Mutations in a minibinder against GTP cyclohydrolase

The target is GTP cyclohydrolase from Streptococcaceae.

Target sequence: MAFEQTNGRYASFGVVTSLPGEVIDSFWYVIDHYLKGVIPLKSVIRFSIKNRRGKITLVFSQEGYKNVLAVDLSSRFDPFYPSTILVMDKQGKETITLPDEVTLL

Starting binder sequence: SWRAVVAAFRSLKGKTWSEETARPAREMAEEINRLIAILEADPGDSGALRELERVFAEWRRRFGSNN

Computed backbone of the complex, before any changes:
Amino acid sequence: MAFEQTNGRYASFGVVTSLPGEVIDSFWYVIDHYLKGVIPLKSVIRFSIKNRRGKITLVFSQEGYKNVLAVDLSSRFDPFYPSTILVMDKQGKETITLPDEVTLL
Amino acid sequence: SWRAVVAAFRSLKGKTWSEETARPAREMAEEINRLIAILEADPGDSGALRELERVFAEWRRRFGSNN
């Protein structure tokens, strides 16, 4: 299982330039408090950023897991935010990134 | 030209920063994106261009050496 041992957390250029820090922090909060130890996480996990009454809802998914988990945030939705975020664990290096950056990592 | 600065900034795609570095990098990136938007709407704004060049040079000094 991935995300068991955190040795460092990183953000890609696309994430750094497109999301506010409070939203980035919310991804890590969701992982730490809703996902780790609850769901057997794979090394690549996916989130969709959705608009729900003007606020962000994060929708978790991963390959081979049929259920989705939705977490409502207090942060305002912005249509210019990326719609899909990937979080990757590589031997404890946990990176939040955009789908079009994955091949560049 | 300002488009060359924009291309240089966007060439950083795929680089990563630690959680500690990401916050100040994001704050400067927001300023760079704001200036790019001004120049997209008015490419002749020489004041915005000079500011973009200055801010991007500072970005490179602070964040460009480790990716």

All structures and outcomes here are computed predictions, not laboratory measurements.

Round 1 tests F9M in the binder's first helix, where the phenylalanine rests against target F13 and T17. Predicted affinity decreases sharply, and no reliable bound arrangement emerges. A flexible methionine probably cannot replace the ring's flat packing surface.

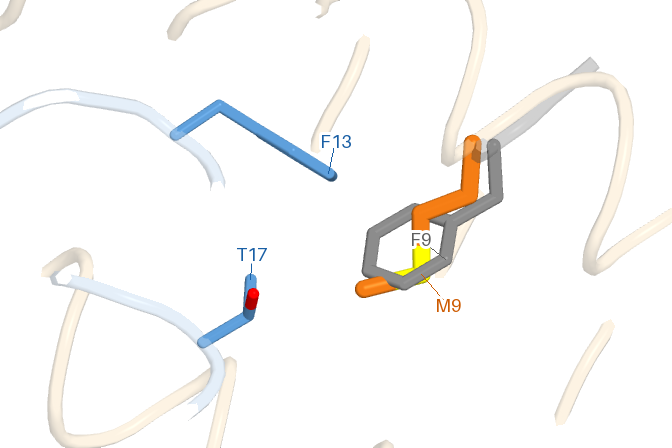
F9M beside target F13 and T17, with the old side chain gray, the new one orange and target residues blue. Throughout, dashed lines are the polar contacts of just the one model drawn; the description keeps to bonds found in a majority of the models.

Round 2 combines F9I/E19G. Binder F9 touches target F13 and T17, while E19, starting the second helix, forms a backbone hydrogen bond with target R9. The pair is computed to be strongly unfavorable. The binder cannot be placed with confidence; the lost ring or glycine's flexibility could be responsible.

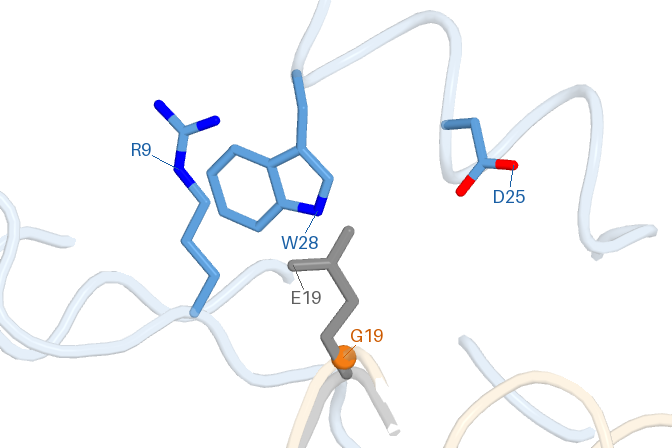
E19G near target R9, D25 and W28.

Round 3 introduces S18D/E19L/N67Q. S18, on the binder's short strand, touches target Y10; E19 lies near the like-charged target D25; and the terminal N67 has no lasting contact. The modelled interaction gets much stronger, and this becomes the parent sequence, on which further mutations are made. D18 still meets Y10, while L19 keeps the backbone bond and packs against target R9, Y10 and W28. Exchanging charge repulsion for hydrophobic contact is the likely benefit, although no mutation is isolated here.

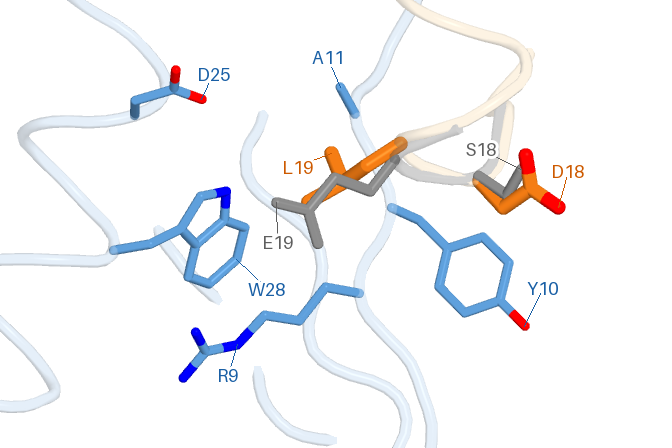
E19L and S18D with target R9, Y10, A11, D25 and W28.

In round 4, L19F enlarges the leucine lying against target R9, Y10 and W28. The variant is predicted to bind far more weakly. It has no dependable pose, suggesting that a rigid ring fits this site poorly despite its aromatic neighbors.

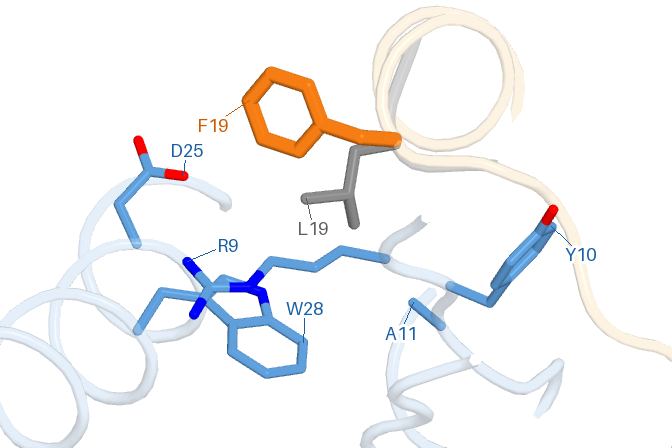
L19F among target R9, Y10, A11, D25 and W28.

Round 5 makes W59F in the binder's third helix, where tryptophan touches target F13. Predicted affinity increases greatly, and the mutation joins the parent sequence. F59 has no persistent target contact, and binder W17 loses its packing against target S12, so the contacts do not explain the gain. The smaller ring may sit better within the binder.

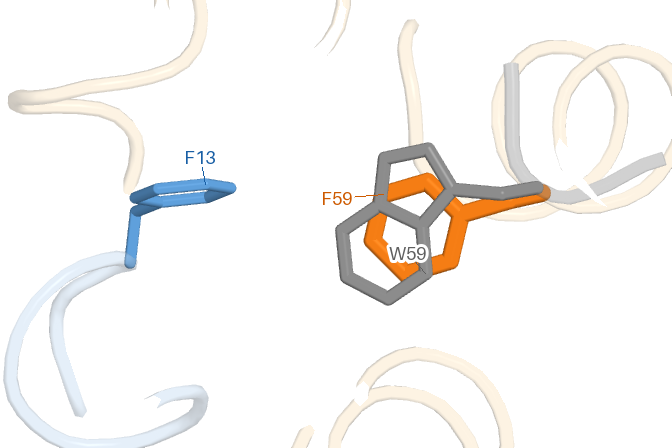
W59F and target F13.

Round 6 tests D18G/R26Q. Binder D18 touches target Y10, and R26, in the second helix, lies across target V16, P20 and G21. Predicted affinity is essentially unchanged, and the parent sequence stays. G18 only grazes R9 and Y10, Q26 retains V16 and P20, and binder R23 gains a salt bridge to target D25. Losses and gains may offset each other.

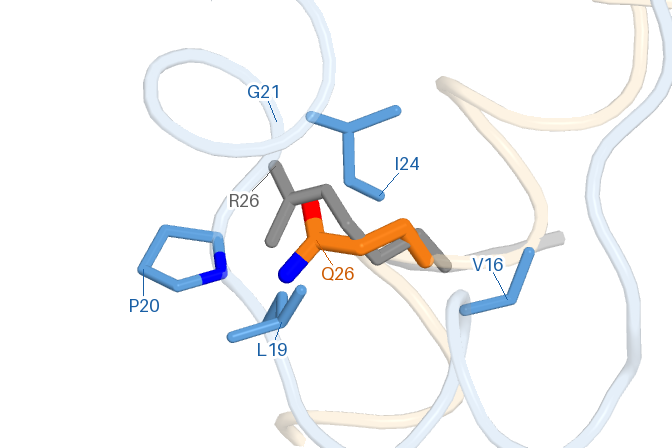
R26Q with target V16, L19, P20, G21 and I24.

Round 7 brings W17L/L19M. On the binder's strand, W17 pairs its backbone with target A11 and packs against F13 and V16; binder L19 occupies the site by target W28. The modelled interaction gets much weaker, with no credible placement. Either the missing indole or the more flexible side chain at 19 could be the cause.

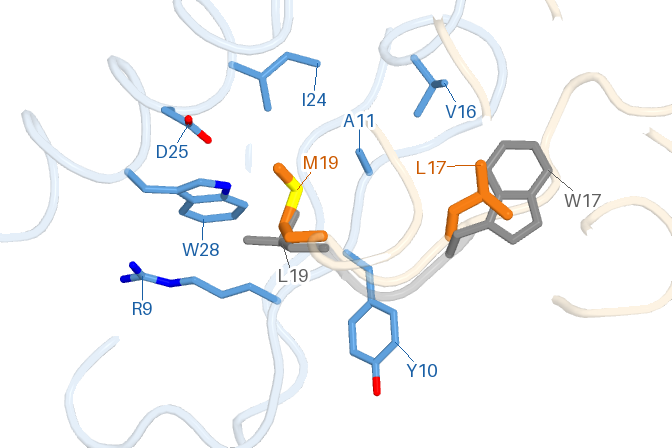
W17L and L19M with target residues including R9, Y10, A11, V16 and W28.

Round 8 alters the second helix with A25D/N33I. A25 just brushes target V16, and N33 hydrogen-bonds to the backbone of target T17. The combination is computed to be highly unfavorable and leaves the binding geometry uncertain. Isoleucine's side chain cannot make that bond, and aspartate brings charge near a hydrophobic residue; both may contribute.

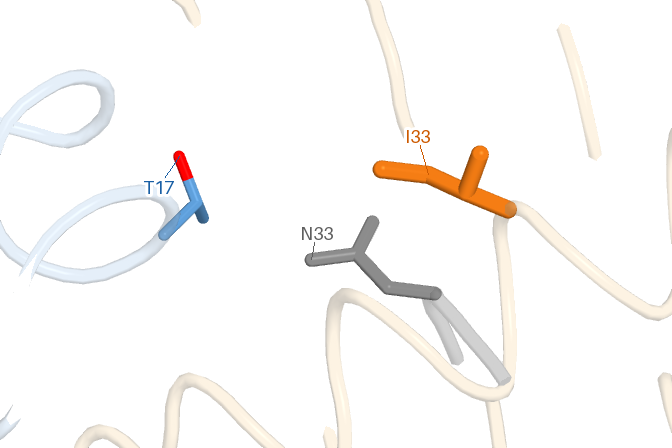
N33I beside target T17.

Round 9 applies L12M/G14L/K15M to the first helix and the following loop. L12 packs against target F13, while G14 and K15 use their backbones to hydrogen-bond with target E101 and F13, respectively. Predicted affinity decreases steeply, and no trustworthy complex is obtained. The loop may need a conformation accessible mainly to glycine, though the three effects cannot be separated.

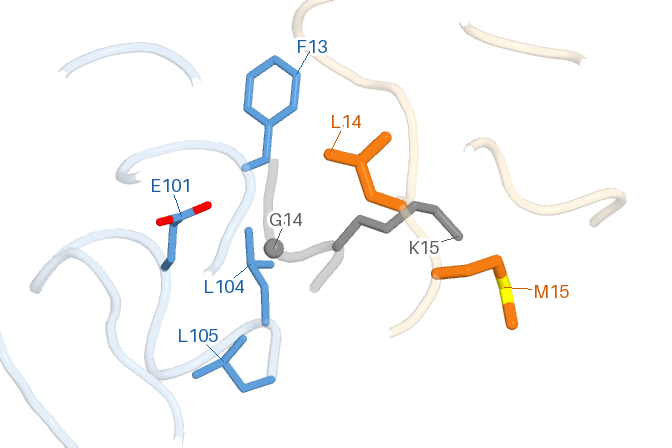
G14L and K15M, laid onto the parent's pose, with target F13, E101, L104 and L105.

Round 10 tries F9Y/K15N/W17I. All three original residues meet target F13, K15 through its backbone, and W17 also engages target A11 and V16. This binder is predicted to bind much more weakly and has no well-defined pose. Adding a hydroxyl to one ring while removing another ring plausibly disrupts packing around F13.

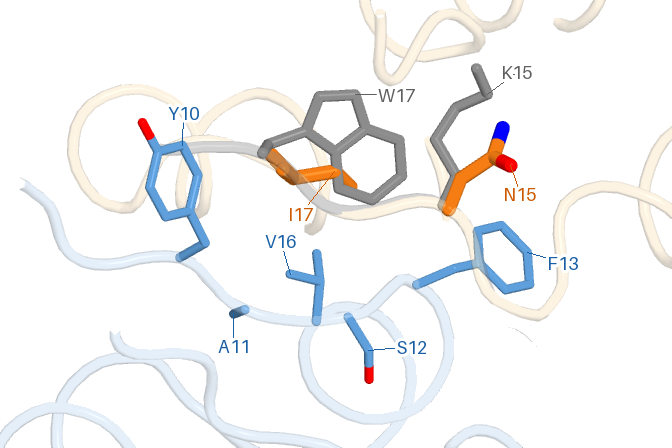
W17I and K15N alongside target Y10, A11, S12, F13 and V16.

In round 11, L19A shortens the binder side chain that contacts target R9, Y10 and W28. The mutation is computed to be strongly unfavorable. Alanine scarcely reaches R9, and both the packing and the backbone bond disappear. Together with L19F, this suggests a site that needs filling but restricts size and shape.

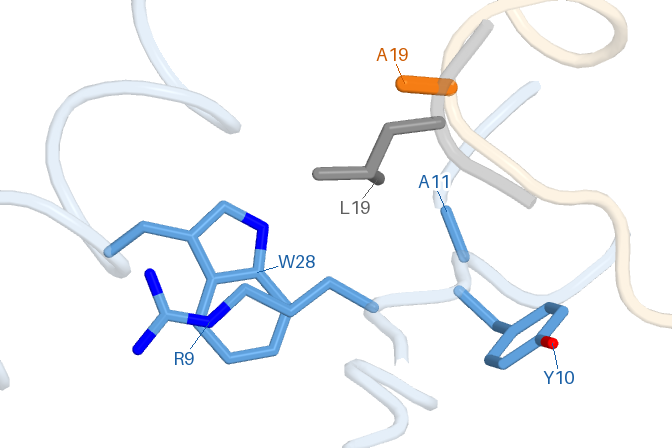
L19A with target R9, Y10, A11 and W28.

Round 12 makes E30S at a second-helix position with no sustained target contact. The modelled interaction stays about as strong, and the mutation is not kept. Serine makes no steady contact either, consistent with a position outside the interface.

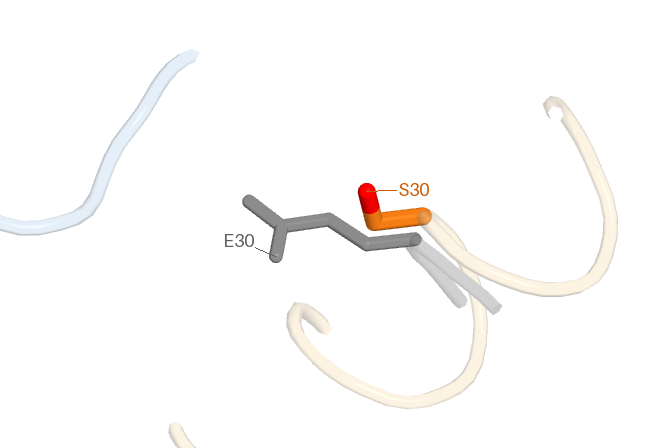
E30S, with no target residue close enough to be drawn.

Round 13 places D18V on the binder's strand, where aspartate touches target Y10. Predicted affinity decreases. Valine still packs against Y10, so the contacts offer no clear explanation. Its branched side chain may suit the turn into the second helix less well than aspartate or glycine does.

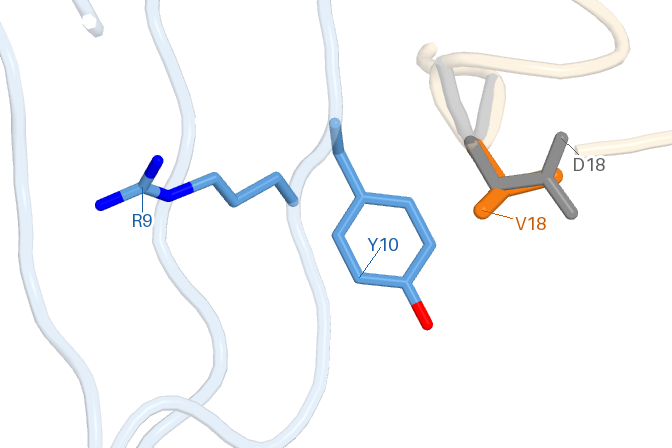
D18V near target R9 and Y10.

Round 14 combines L19I/R26Q/A29L along the second helix. Binder L19 touches target R9, Y10 and W28, R26 covers target V16, P20 and G21, and A29 grazes target T17. The variant is predicted to bind more weakly. Contacts are gained: Q26 hydrogen-bonds to the backbone of target V16 and L19, L29 packs against target F13 and T17, and binder R23 forms a salt bridge with target D25. However, I19 loses Y10, binder W17 loses V16, and binder N33 loses its bond to T17. The new contacts apparently fail to repay those lost.

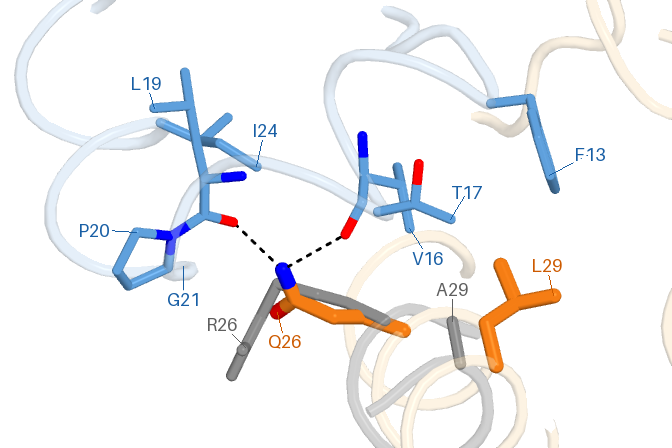
R26Q and A29L with target F13, V16, T17, L19, P20, G21 and I24.

Round 15 introduces T16N/L19E/R23Y. T16 on the strand touches target A11 and S12, binder L19 sits by target W28, and R23 in the second helix has no stable partner. The modelled interaction gets far weaker, without a convincing bound structure. Glutamate at 19 probably restores the repulsion from target D25 and sacrifices leucine's packing, though the other mutations may add to the loss.

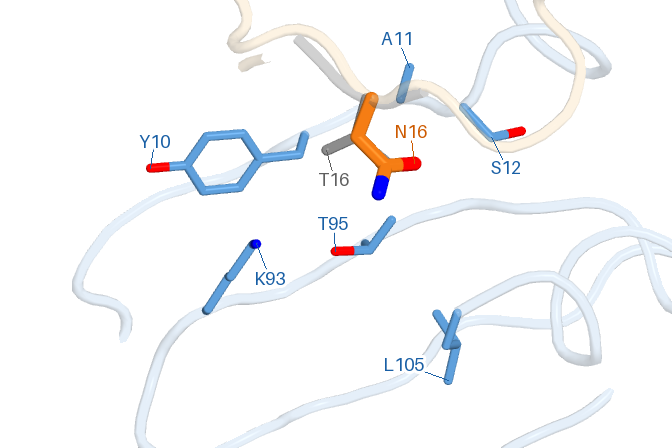
T16N with target Y10, A11, S12, K93, T95 and L105.

Round 16 tests L12M alone, at the first-helix leucine touching target F13. Predicted affinity holds roughly level, and the parent sequence is retained. Methionine keeps the contact, which suggests that the loss in round 9 owes more to the loop mutations.

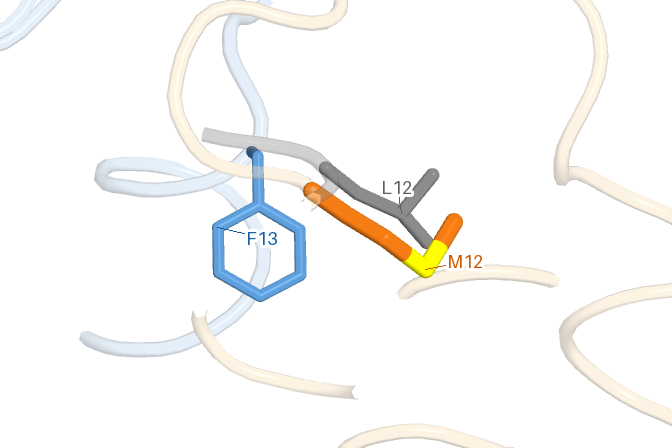
L12M beside target F13.

Round 17 makes R23M/R26A/Q67N. Of these binder residues, only R26 has steady contacts, with target V16, P20 and G21. The set is computed to be unfavorable. M23 now reaches G21, but A26 keeps only V16. Reduced coverage may be responsible, and methionine cannot supply the salt bridge that R23 makes in round 6.

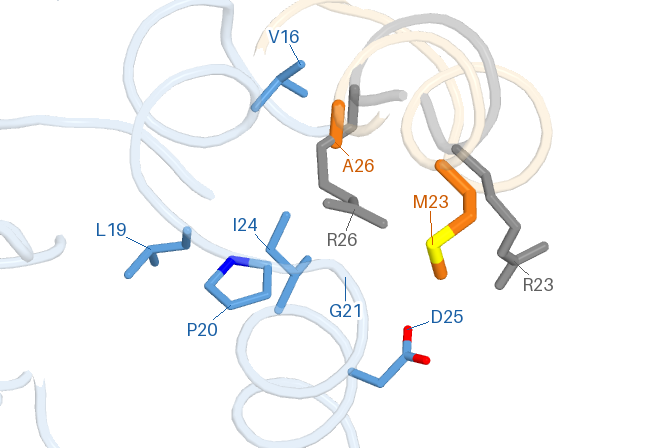
R26A and R23M with target V16, L19, P20, G21, I24 and D25.

Round 18 pairs L12F/N33Q. Binder L12 rests on target F13, and N33 bonds to the backbone of target T17. The variant is predicted to bind more tightly and becomes the parent sequence. F12 stays against F13, while Q33 preserves the hydrogen bond and adds packing against T17. Aromatic contact, the longer amide side chain or both could account for the gain.

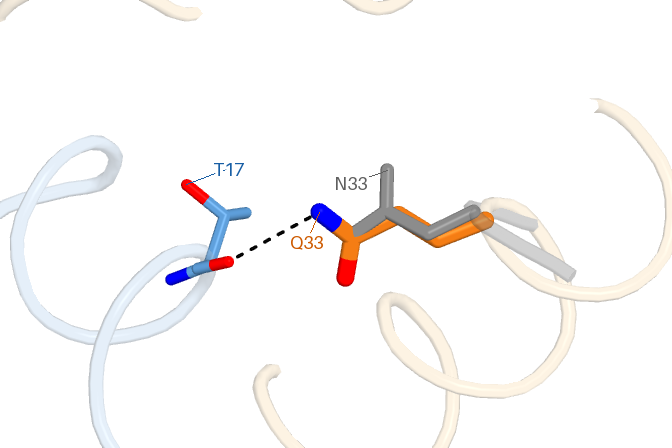
N33Q beside target T17.

Round 19 tests F12Q/A22V/Q67N. F12 touches target F13, A22 in the second helix lightly contacts target A11 and V16, and Q67 has no regular partner. Predicted affinity decreases greatly. Q12 still meets F13 and V22 packs against V16, but binder L19 loses target Y10. A polar amide is probably a poor partner for F13, and valine may nudge the neighboring segment out of position.

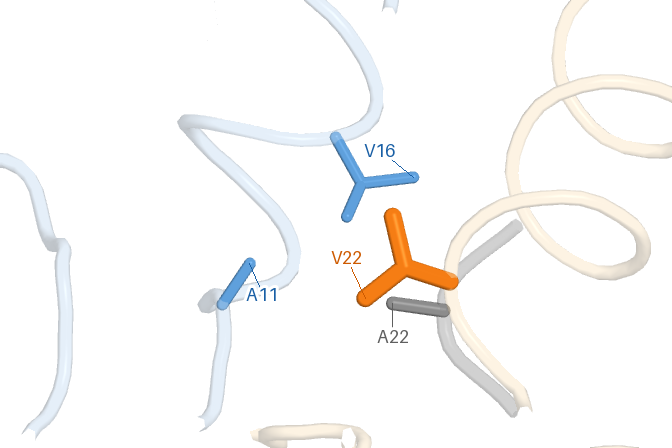
A22V near target A11 and V16.

The best design is therefore that of round 18. It carries L12F/S18D/E19L/N33Q/W59F/N67Q, has a confidently modelled interface, and is predicted to bind far more tightly than the starting binder.

Final binder sequence: SWRAVVAAFRSFKGKTWDLETARPAREMAEEIQRLIAILEADPGDSGALRELERVFAEFRRRFGSNQ

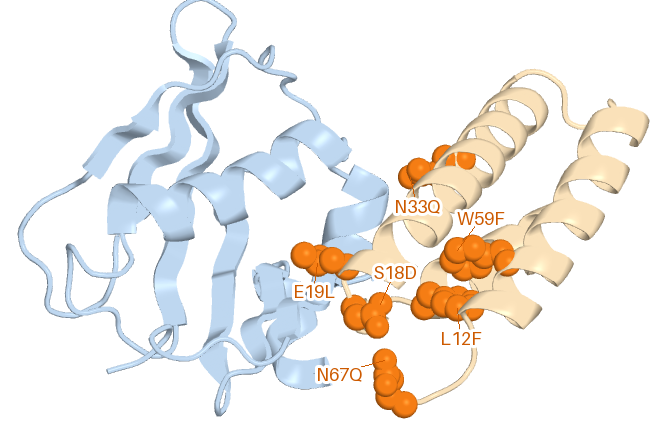
The final complex, with the target pale blue, the binder pale orange and side chains that differ from the start as orange spheres.

The predictions favor a binder whose residues 15, 17 and 19 pair by backbone hydrogen bonds with target F13, A11 and R9. The clearest side-chain preference is leucine at binder position 19, against target R9, Y10 and W28. Alanine and phenylalanine are both strongly disfavored there, and an acid near target D25 is probably best avoided. At the adjacent position 18, aspartate is preferred to valine.

Around target F13, the predictions favor nonpolar packing from binder F9, F12 and W17. Methionine does not substitute for F9. Position 12 accepts leucine or methionine as well, while the evidence for F12 and W17 comes only from combined mutations. At binder position 59, phenylalanine is much preferred to tryptophan, even though it gives up a contact.

The favored design also keeps a long side chain at binder position 26 over target V16 and G21, and an amide at 33 bonded to target T17. Its loop retains G14, bonded to target E101, and K13, whose salt bridge to target D100 is untested by mutation. Added bulk at binder positions 22 and 29 warrants caution: the variants carrying it gain contacts but lose established ones, and are predicted to bind more weakly.